Designing a nanobody against a bacterial addiction module antitoxin

A methionine projects from a helix in the middle of this site, offering a nonpolar patch among polar and charged neighbors. It belongs to our target, a bacterial addiction module antitoxin. Every structure and outcome here is a computer model's judgment, and none comes from an experiment.

Target: MEKYNIELTYSAEKALFQLSKEPIQKIMAAIQSLTENPYPVGCRKLSGEDGIYRIRVGTYRIIYSIHKKEILIKILKVGHRKEIYR

Starting nanobody: QVQLVESGGGLVQAGASLRLSCAASGSYSGASYAMYGWYRQAPGKQRELVAAIDLEDDFTNYADSVKGRFTISRDRAKNMVYLQMNSLKPEDTAVYYCNFQAIVGGRLGPSWGQGTQVTVSS

Backbone model:
Amino acid sequence: MEKYNIELTYSAEKALFQLSKEPIQKIMAAIQSLTENPYPVGCRKLSGEDGIYRIRVGTYRIIYSIHKKEILIKILKVGHRKEIYR
Amino acid sequence: QVQLVESGGGLVQAGASLRLSCAASGSYSGASYAMYGWYRQAPGKQRELVAAIDLEDDFTNYADSVKGRFTISRDRAKNMVYLQMNSLKPEDTAVYYCNFQAIVGGRLGPSWGQGTQVTVSS
Repeated sequence: MEKYNIELTYSAEKALFQLSKEPIQKIMAAIQSLTENPYPVGCRKLSGEDGIYRIRVGTYRIIYSIHKKEILIKILKVGHRKEIYR
Repeated sequence: QVQLVESGGGLVQAGASLRLSCAASGSYSGASYAMYGWYRQAPGKQRELVAAIDLEDDFTNYADSVKGRFTISRDRAKNMVYLQMNSLKPEDTAVYYCNFQAIVGGRLGPSWGQGTQVTVSS
């Protein structure tokens, strides 16, 4: 199975590292797992167009896009479920 | 780049202890965040995080299934990461991997060891 490369947008990276350490560690592990399985159990497609998904990590949400030709996942947003749409 | 070599796996009986070691070498720079982790993968299952320790102040976190039994630690001078595994159960049987994760320039750059087998017989 091909392993995907992971890039974070500037805003996603900024949001991630404003969190406390426990959620940072869990979210980092979840993001790394996408390299081997971009469609983990519990992921949800978010757009009417292909390629945008959400996973949950505790009370946090990670929104990402899958770029199959480039073998690339972009982490678009990271945030608490109450705040991710601000 | 960081290279990782695990050791200390083996076959033990339920209730026994093992200590896994991970020798880290190489370098990284410019990371916005970095951490070591121990992961495990049982046959037919996905690789799962067991324990993590960050490089800033050694903050640790554990999977619920191992809390109170496993301890991650590191020796900064020797660039070693350890997993002390006590009260082992057959469910702990897996290949255990040392992991290093860093974000540099917006890219996540994980490094994995080759893995060390832990087998716990009943």

Numbering runs sequentially along each chain, without an antibody scheme. The methionine is target Met28, flanked along its helix by Lys21, Glu22, Gln25 and Gln32, with a strand from Ile6 to Leu8 nearby. All swaps are in the binder. Each design is built on and compared with the reference, the best so far, initially the starting nanobody.

1. Problem: Binder Asn61, in CDR2, grazes target Glu22, Gln25 and Lys26. What does Asn61→Asp do? Solution: Predicted binding is reduced. The aspartate forms a salt bridge with Lys26 but also lies near Glu22, and repulsion between the acids probably outweighs the gain.

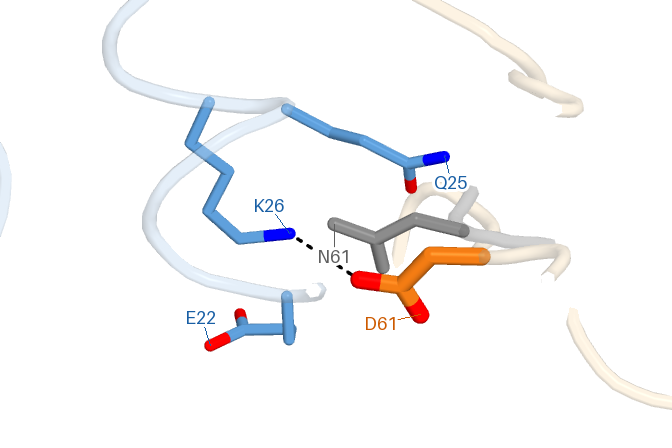
Asn61→Asp beside Glu22, Gln25 and Lys26, with the old side chain gray, the new one orange and target residues blue. The close-ups each come from a single predicted structure, whose polar contacts are dashed; a bond that most other predictions lack is treated as absent in the text.

2. Problem: In CDR2, Glu56 forms a salt bridge with target Lys21, while Leu55 and Asp58 make no lasting contact. What follows from Leu55→Val, Glu56→Ala and Asp58→Gly? Solution: Together they are predicted to be harmless, and the reference stays. None of the new residues engages the target. Binder Asp54 and Asp57 still pair with Lys21, which may make Glu56 dispensable.

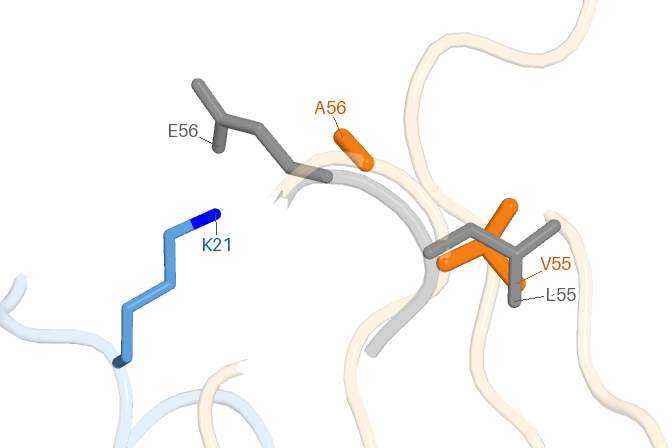
Glu56→Ala and Leu55→Val near target Lys21.

3. Problem: CDR2's Phe59 rests against target Lys21 and Glu22, its backbone hydrogen-bonded to Gln25. In CDR3, Asn99 hydrogen-bonds to target Gln32, and Ile103 nestles against Leu8, Phe17 and Met28. How do Phe59→Thr, Asn99→Thr and Ile103→Leu fare? Solution: The design is predicted to bind far more weakly. Both hydrogen bonds survive, but Thr59 loses Glu22, Leu103 trades Phe17 for Glu13, and binder Met35 loses its packing. A looser nonpolar center is plausible, though no single swap can be blamed.

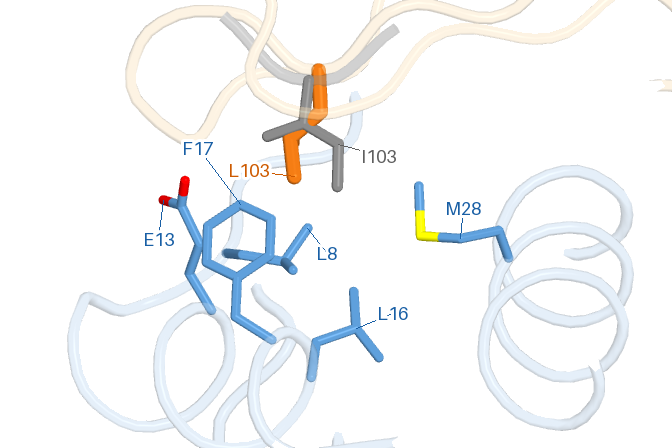
Ile103→Leu among target Leu8, Glu13, Leu16, Phe17 and Met28.

4. Problem: CDR1's Tyr33 covers target Phe17, Ile24 and Met28. What if Tyr33→Ile joins Phe59→Met, by target Lys21, and Asn99→Phe, at Gln32? Solution: This design underperforms badly in silico. The model cannot place it reliably, so there are no contacts to interpret. Losing a broad ring or a polar partner for Gln32 could each contribute.

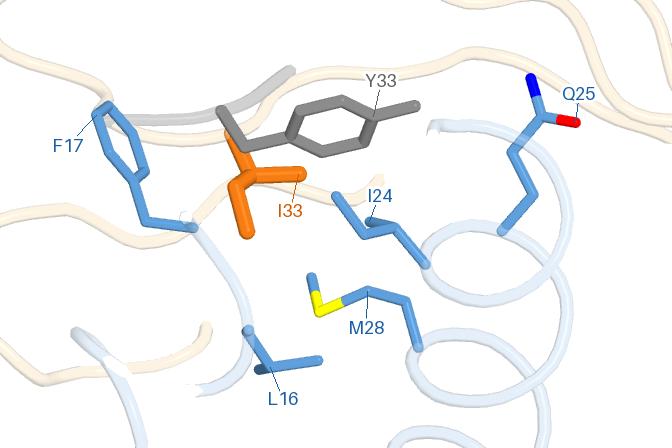
Tyr33→Ile with target Leu16, Phe17, Ile24, Gln25 and Met28.

5. Problem: Binder Phe59 lies across target Lys21 and Glu22. What about Phe59→His alone? Solution: Predicted binding is unchanged, so phenylalanine stays. Histidine gives up Glu22 but keeps Lys21 and the backbone bond to Gln25, which appears to be enough.

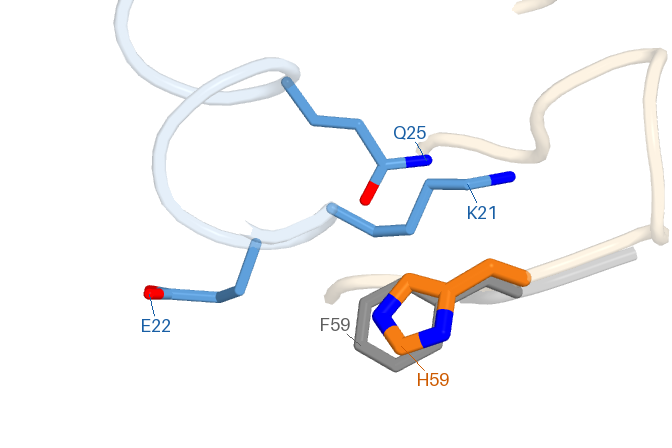
Phe59→His beside target Lys21, Glu22 and Gln25.

6. Problem: Phe59→Tyr adds a hydroxyl to that same ring over target Lys21 and Glu22. What changes? Solution: The swap is predicted to be harmless, and is not kept. Tyrosine reproduces the old contacts, and its hydroxyl apparently finds no partner.

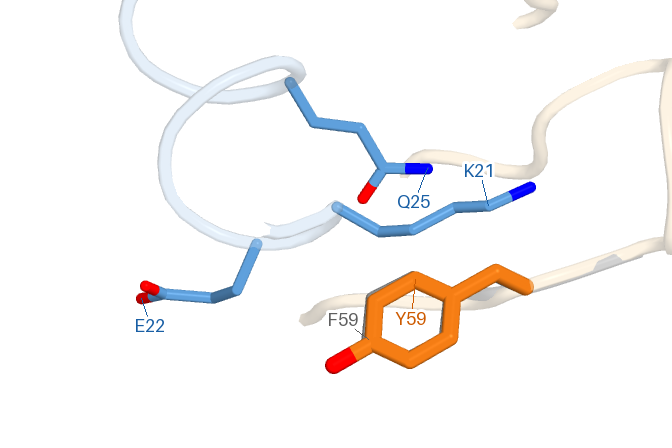
Phe59→Tyr beside target Lys21, Glu22 and Gln25.

7. Problem: CDR3's Gly106 hydrogen-bonds to target Leu8, backbone to backbone. What does Gly106→Ser bring? Solution: It is predicted to weaken binding. Serine keeps that bond and adds one to target Glu13, so the contacts do not explain the loss. Perhaps the loop needs a backbone shape that glycine adopts more easily.

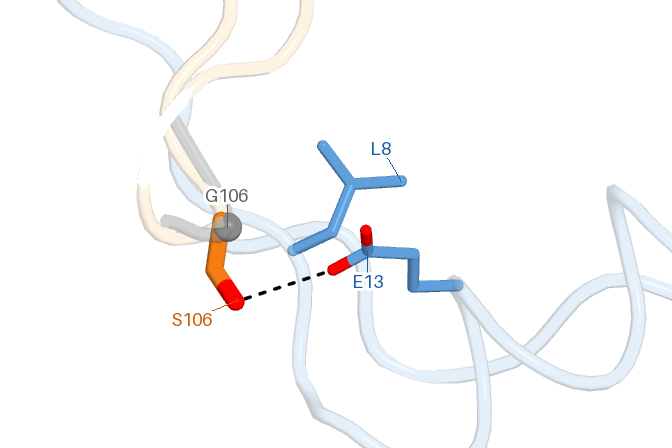
Gly106→Ser near target Leu8 and Glu13.

8. Problem: Binder Phe59 meets target Lys21 and Glu22, Asn99 meets Gln32, and Ile103 meets Leu8, Phe17 and Met28. How do Phe59→Tyr, Asn99→Ala and Ile103→Asn combine? Solution: Predicted binding is sharply reduced, and no dependable arrangement emerges. Tyr59 is tolerated alone, so suspicion falls on the other swaps: one removes a hydrogen-bonding group, and the other puts an amide in nonpolar surroundings.

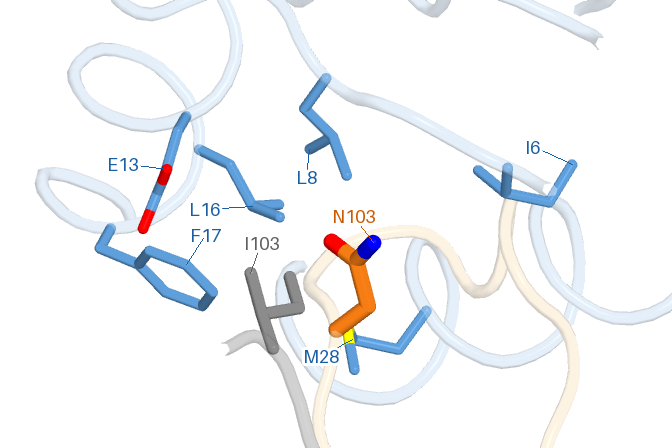
Ile103→Asn, overlaid on the reference pose, with target Ile6, Leu8, Phe17 and Met28.

9. Problem: CDR1's Met35 leans on target Gln25 and Met28. What is the effect of Met35→Glu? Solution: The swap is predicted to be harmful. Glutamate only brushes those residues, and binder Leu108 loses Met28. A charge probably sits poorly at the edge of this nonpolar patch, where it is partly shielded from water.

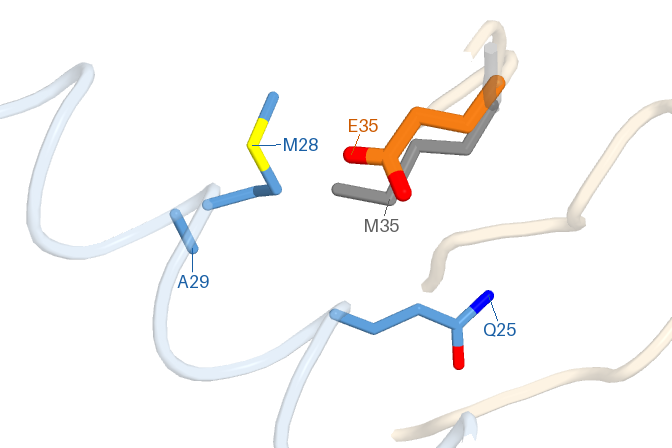
Met35→Glu near target Gln25, Met28 and Ala29.

10. Problem: Binder Ile103 fits against target Leu8, Phe17 and Met28. How does Ile103→Met compare? Solution: It is predicted to weaken binding greatly. Methionine keeps those partners and reaches Glu13, while binder Met35 loses Met28. The contact changes seem small for such a loss. Isoleucine's compact shape, branched next to the backbone, may matter more than nonpolar character alone.

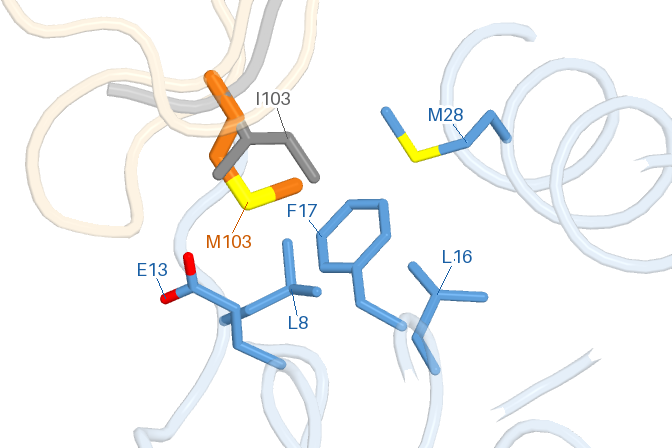
Ile103→Met among target Leu8, Glu13, Leu16, Phe17 and Met28.

11. Problem: CDR3's Pro110 and Asn99 both touch target Gln32, and Phe59 covers Lys21 and Glu22. What comes of Phe59→Gly, Asn99→His and Pro110→Tyr? Solution: The design underperforms in silico. Gly59 keeps only the backbone bond, His99 still bonds to Gln32, and Tyr110 extends to target Thr35. Elsewhere, binder Tyr33 shifts from Met28 toward Leu16, and binder Ser32 and Tyr39 lose their hydrogen bonds. This rearrangement may be the cost, but its cause is unresolved.

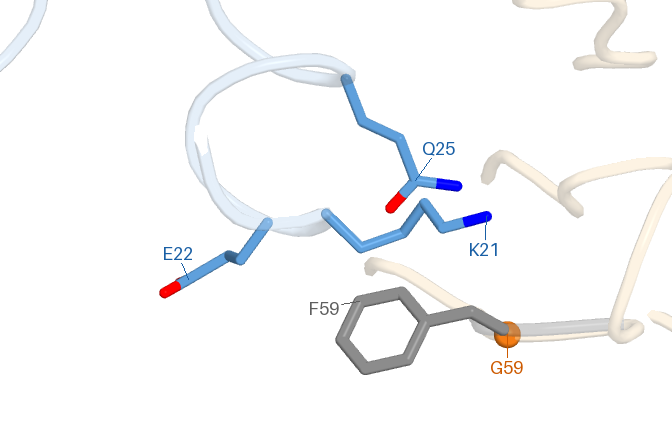
Phe59→Gly beside target Lys21, Glu22 and Gln25.

12. Problem: CDR2's Ala52 skims target Gln25, CDR3's Gln101 lies against Met28 and Gln32, and Asn99 bonds to Gln32. What about Ala52→Tyr, Asn99→Ile and Gln101→Val? Solution: The combination is predicted to be very harmful, and its placement is uncertain. Crowding by tyrosine or the loss of a polar partner for Gln32 are possible reasons that this design cannot separate.

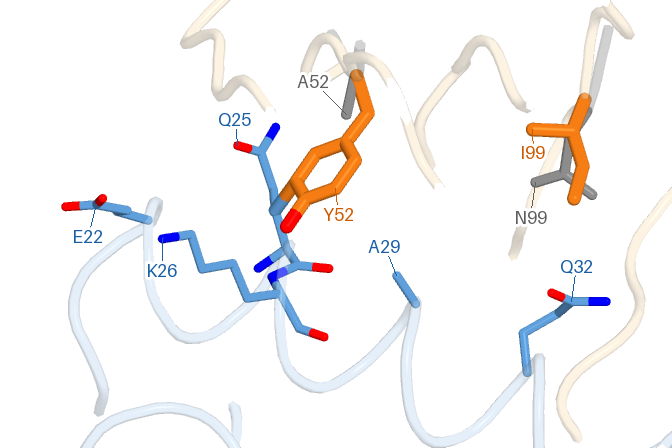
Ala52→Tyr and Asn99→Ile with target Glu22, Gln25, Lys26, Ala29 and Gln32.

13. Problem: Binder Gln101 touches target Met28 and Gln32. What does Gln101→Leu do alone? Solution: This design is predicted to bind more tightly and becomes the reference. Leucine has the same partners, but likely suits Met28 better, covering it without burying a polar amide.

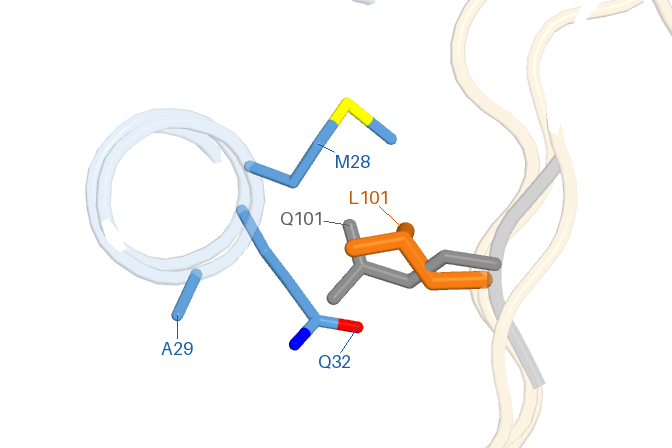
Gln101→Leu against target Met28, Ala29 and Gln32.

14. Problem: Binder Ala52 lightly touches target Gln25, while Leu55 and CDR3's Gly109 have no settled partner. How do Ala52→Thr, Leu55→Ala and Gly109→His fare? Solution: The design outperforms the reference in silico, and all three swaps carry forward. Thr52 hydrogen-bonds to Gln25, and binder Asn61 now bonds to the backbone of target Glu22, although Glu56 loses its salt bridge. Ala55 and His109 stay clear of the target, so threonine is a plausible but unproven source of the gain.

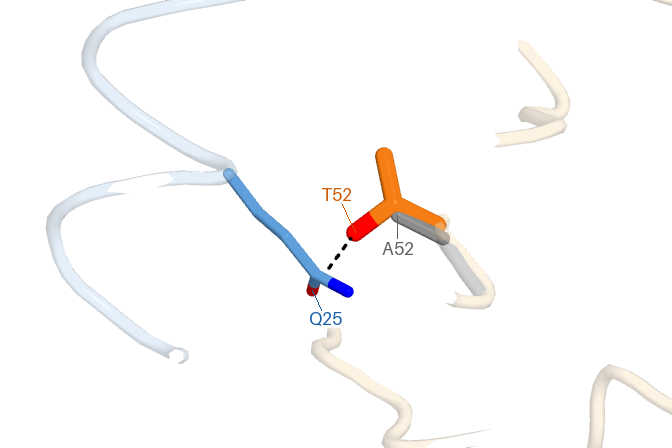
Ala52→Thr beside target Gln25.

15. Problem: Binder Asp54 and Arg107 form salt bridges with target Lys21 and Glu7 respectively, and Asn61 bonds to Glu22's backbone. What follows from Asp54→Glu, Asn61→Ile and Arg107→His? Solution: Predicted binding is unchanged, and the reference stands. Glu54 keeps its bridge, Ile61 spreads over Glu22, Gln25 and Lys26, and His107 simply rests on Glu7. Added packing may offset the lost polar bonds.

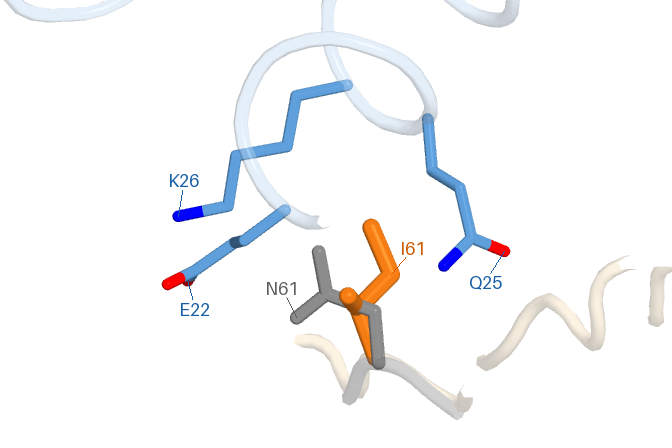
Asn61→Ile beside target Glu22, Gln25 and Lys26.

16. Problem: Binder Met35 still lies against target Gln25 and Met28. What happens with Met35→Gly? Solution: The swap is predicted to be harmless, though it is not adopted. Glycine makes no lasting contact, binder Phe59 now leans on Gln25, and Asn61 and Leu108 lose some contacts. Although the reference has changed since design 9, this suggests that glutamate's charge, more than the missing methionine, was the trouble there.

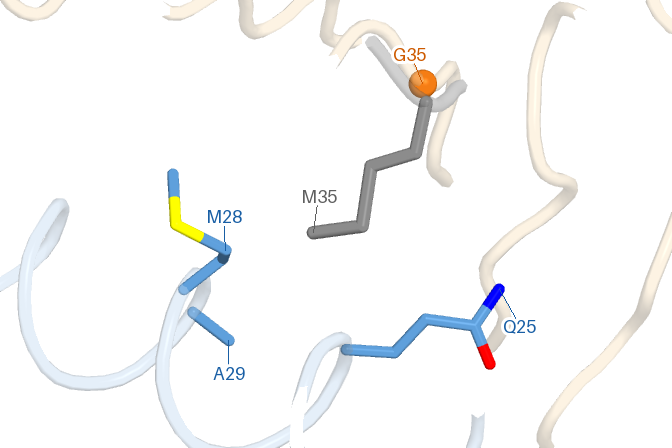
Met35→Gly near target Gln25, Met28 and Ala29.

17. Problem: CDR2's Ile53 grazes target Gln25, Asp54 pairs with Lys21, and Asn99 bonds to Gln32. What do Ile53→Leu, Asp54→Gln and Asn99→Tyr yield? Solution: Predicted binding is greatly reduced, and the model settles on no trustworthy complex. Removing a charge beside Lys21 or crowding Gln32 with a ring might be responsible.

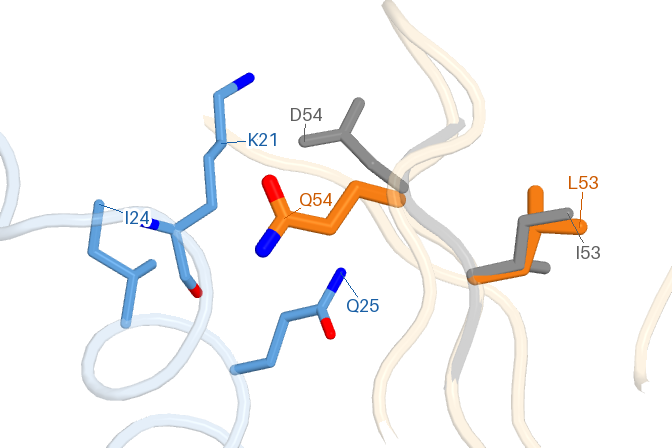
Asp54→Gln and Ile53→Leu, overlaid on the reference pose, with target Lys21, Ile24 and Gln25.

18. Problem: Binder Asn61 touches target Glu22 and bonds to its backbone. What does Asn61→Tyr do? Solution: Predicted binding holds level, so the reference stays. Tyrosine exchanges the hydrogen bond for packing across Glu22, Gln25 and Lys26. Together with isoleucine and aspartate, it suggests that this position tolerates bulk better than negative charge.

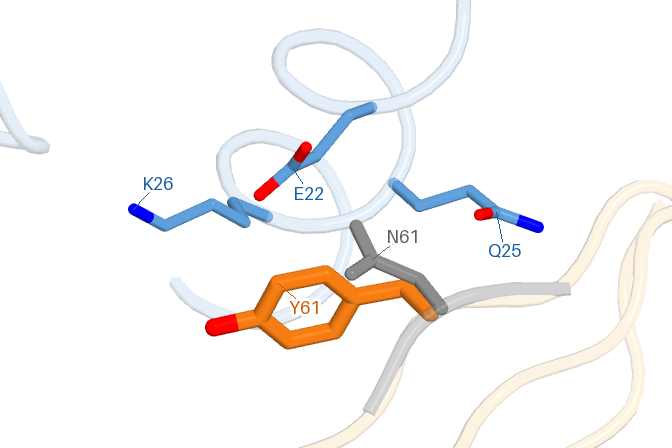
Asn61→Tyr beside target Glu22, Gln25 and Lys26.

The best overall is design 14, carrying Ala52→Thr, Leu55→Ala, Gln101→Leu and Gly109→His. It is predicted to bind far more tightly than the starting nanobody, with a confidently modelled interface.

Final nanobody: QVQLVESGGGLVQAGASLRLSCAASGSYSGASYAMYGWYRQAPGKQRELVATIDAEDDFTNYADSVKGRFTISRDRAKNMVYLQMNSLKPEDTAVYYCNFLAIVGGRLHPSWGQGTQVTVSS

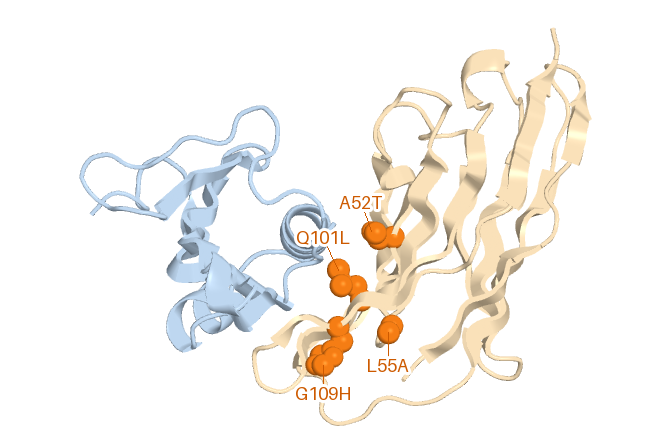
The final complex, with the target pale blue, the binder pale orange and side chains that differ from the start as orange spheres.

What does this target want? The predictions favor a well-fitted nonpolar cover for its Met28, made of binder Tyr33, Leu101, Ile103 and Leu108. Leucine at 101 and isoleucine at 103 have the clearest support from single swaps. Next to this cover, binder Gly106 and Leu108 pair backbone to backbone with the target's strand, and glycine is preferred to serine at 106.

Around that center, the predictions favor polar partners: acids at binder 54 and 57 for target Lys21, threonine at 52 for Gln25, and Tyr39 and Asn99 for Gln32. Every design that replaces Asn99 underperforms, though always with other swaps present. Binder position 59 accepts different aromatic rings, and 61 accepts neutral side chains of varied size. The predictions argue against acids at 35 and 61, against methionine at 103, and against assuming that an extra contact makes a better design.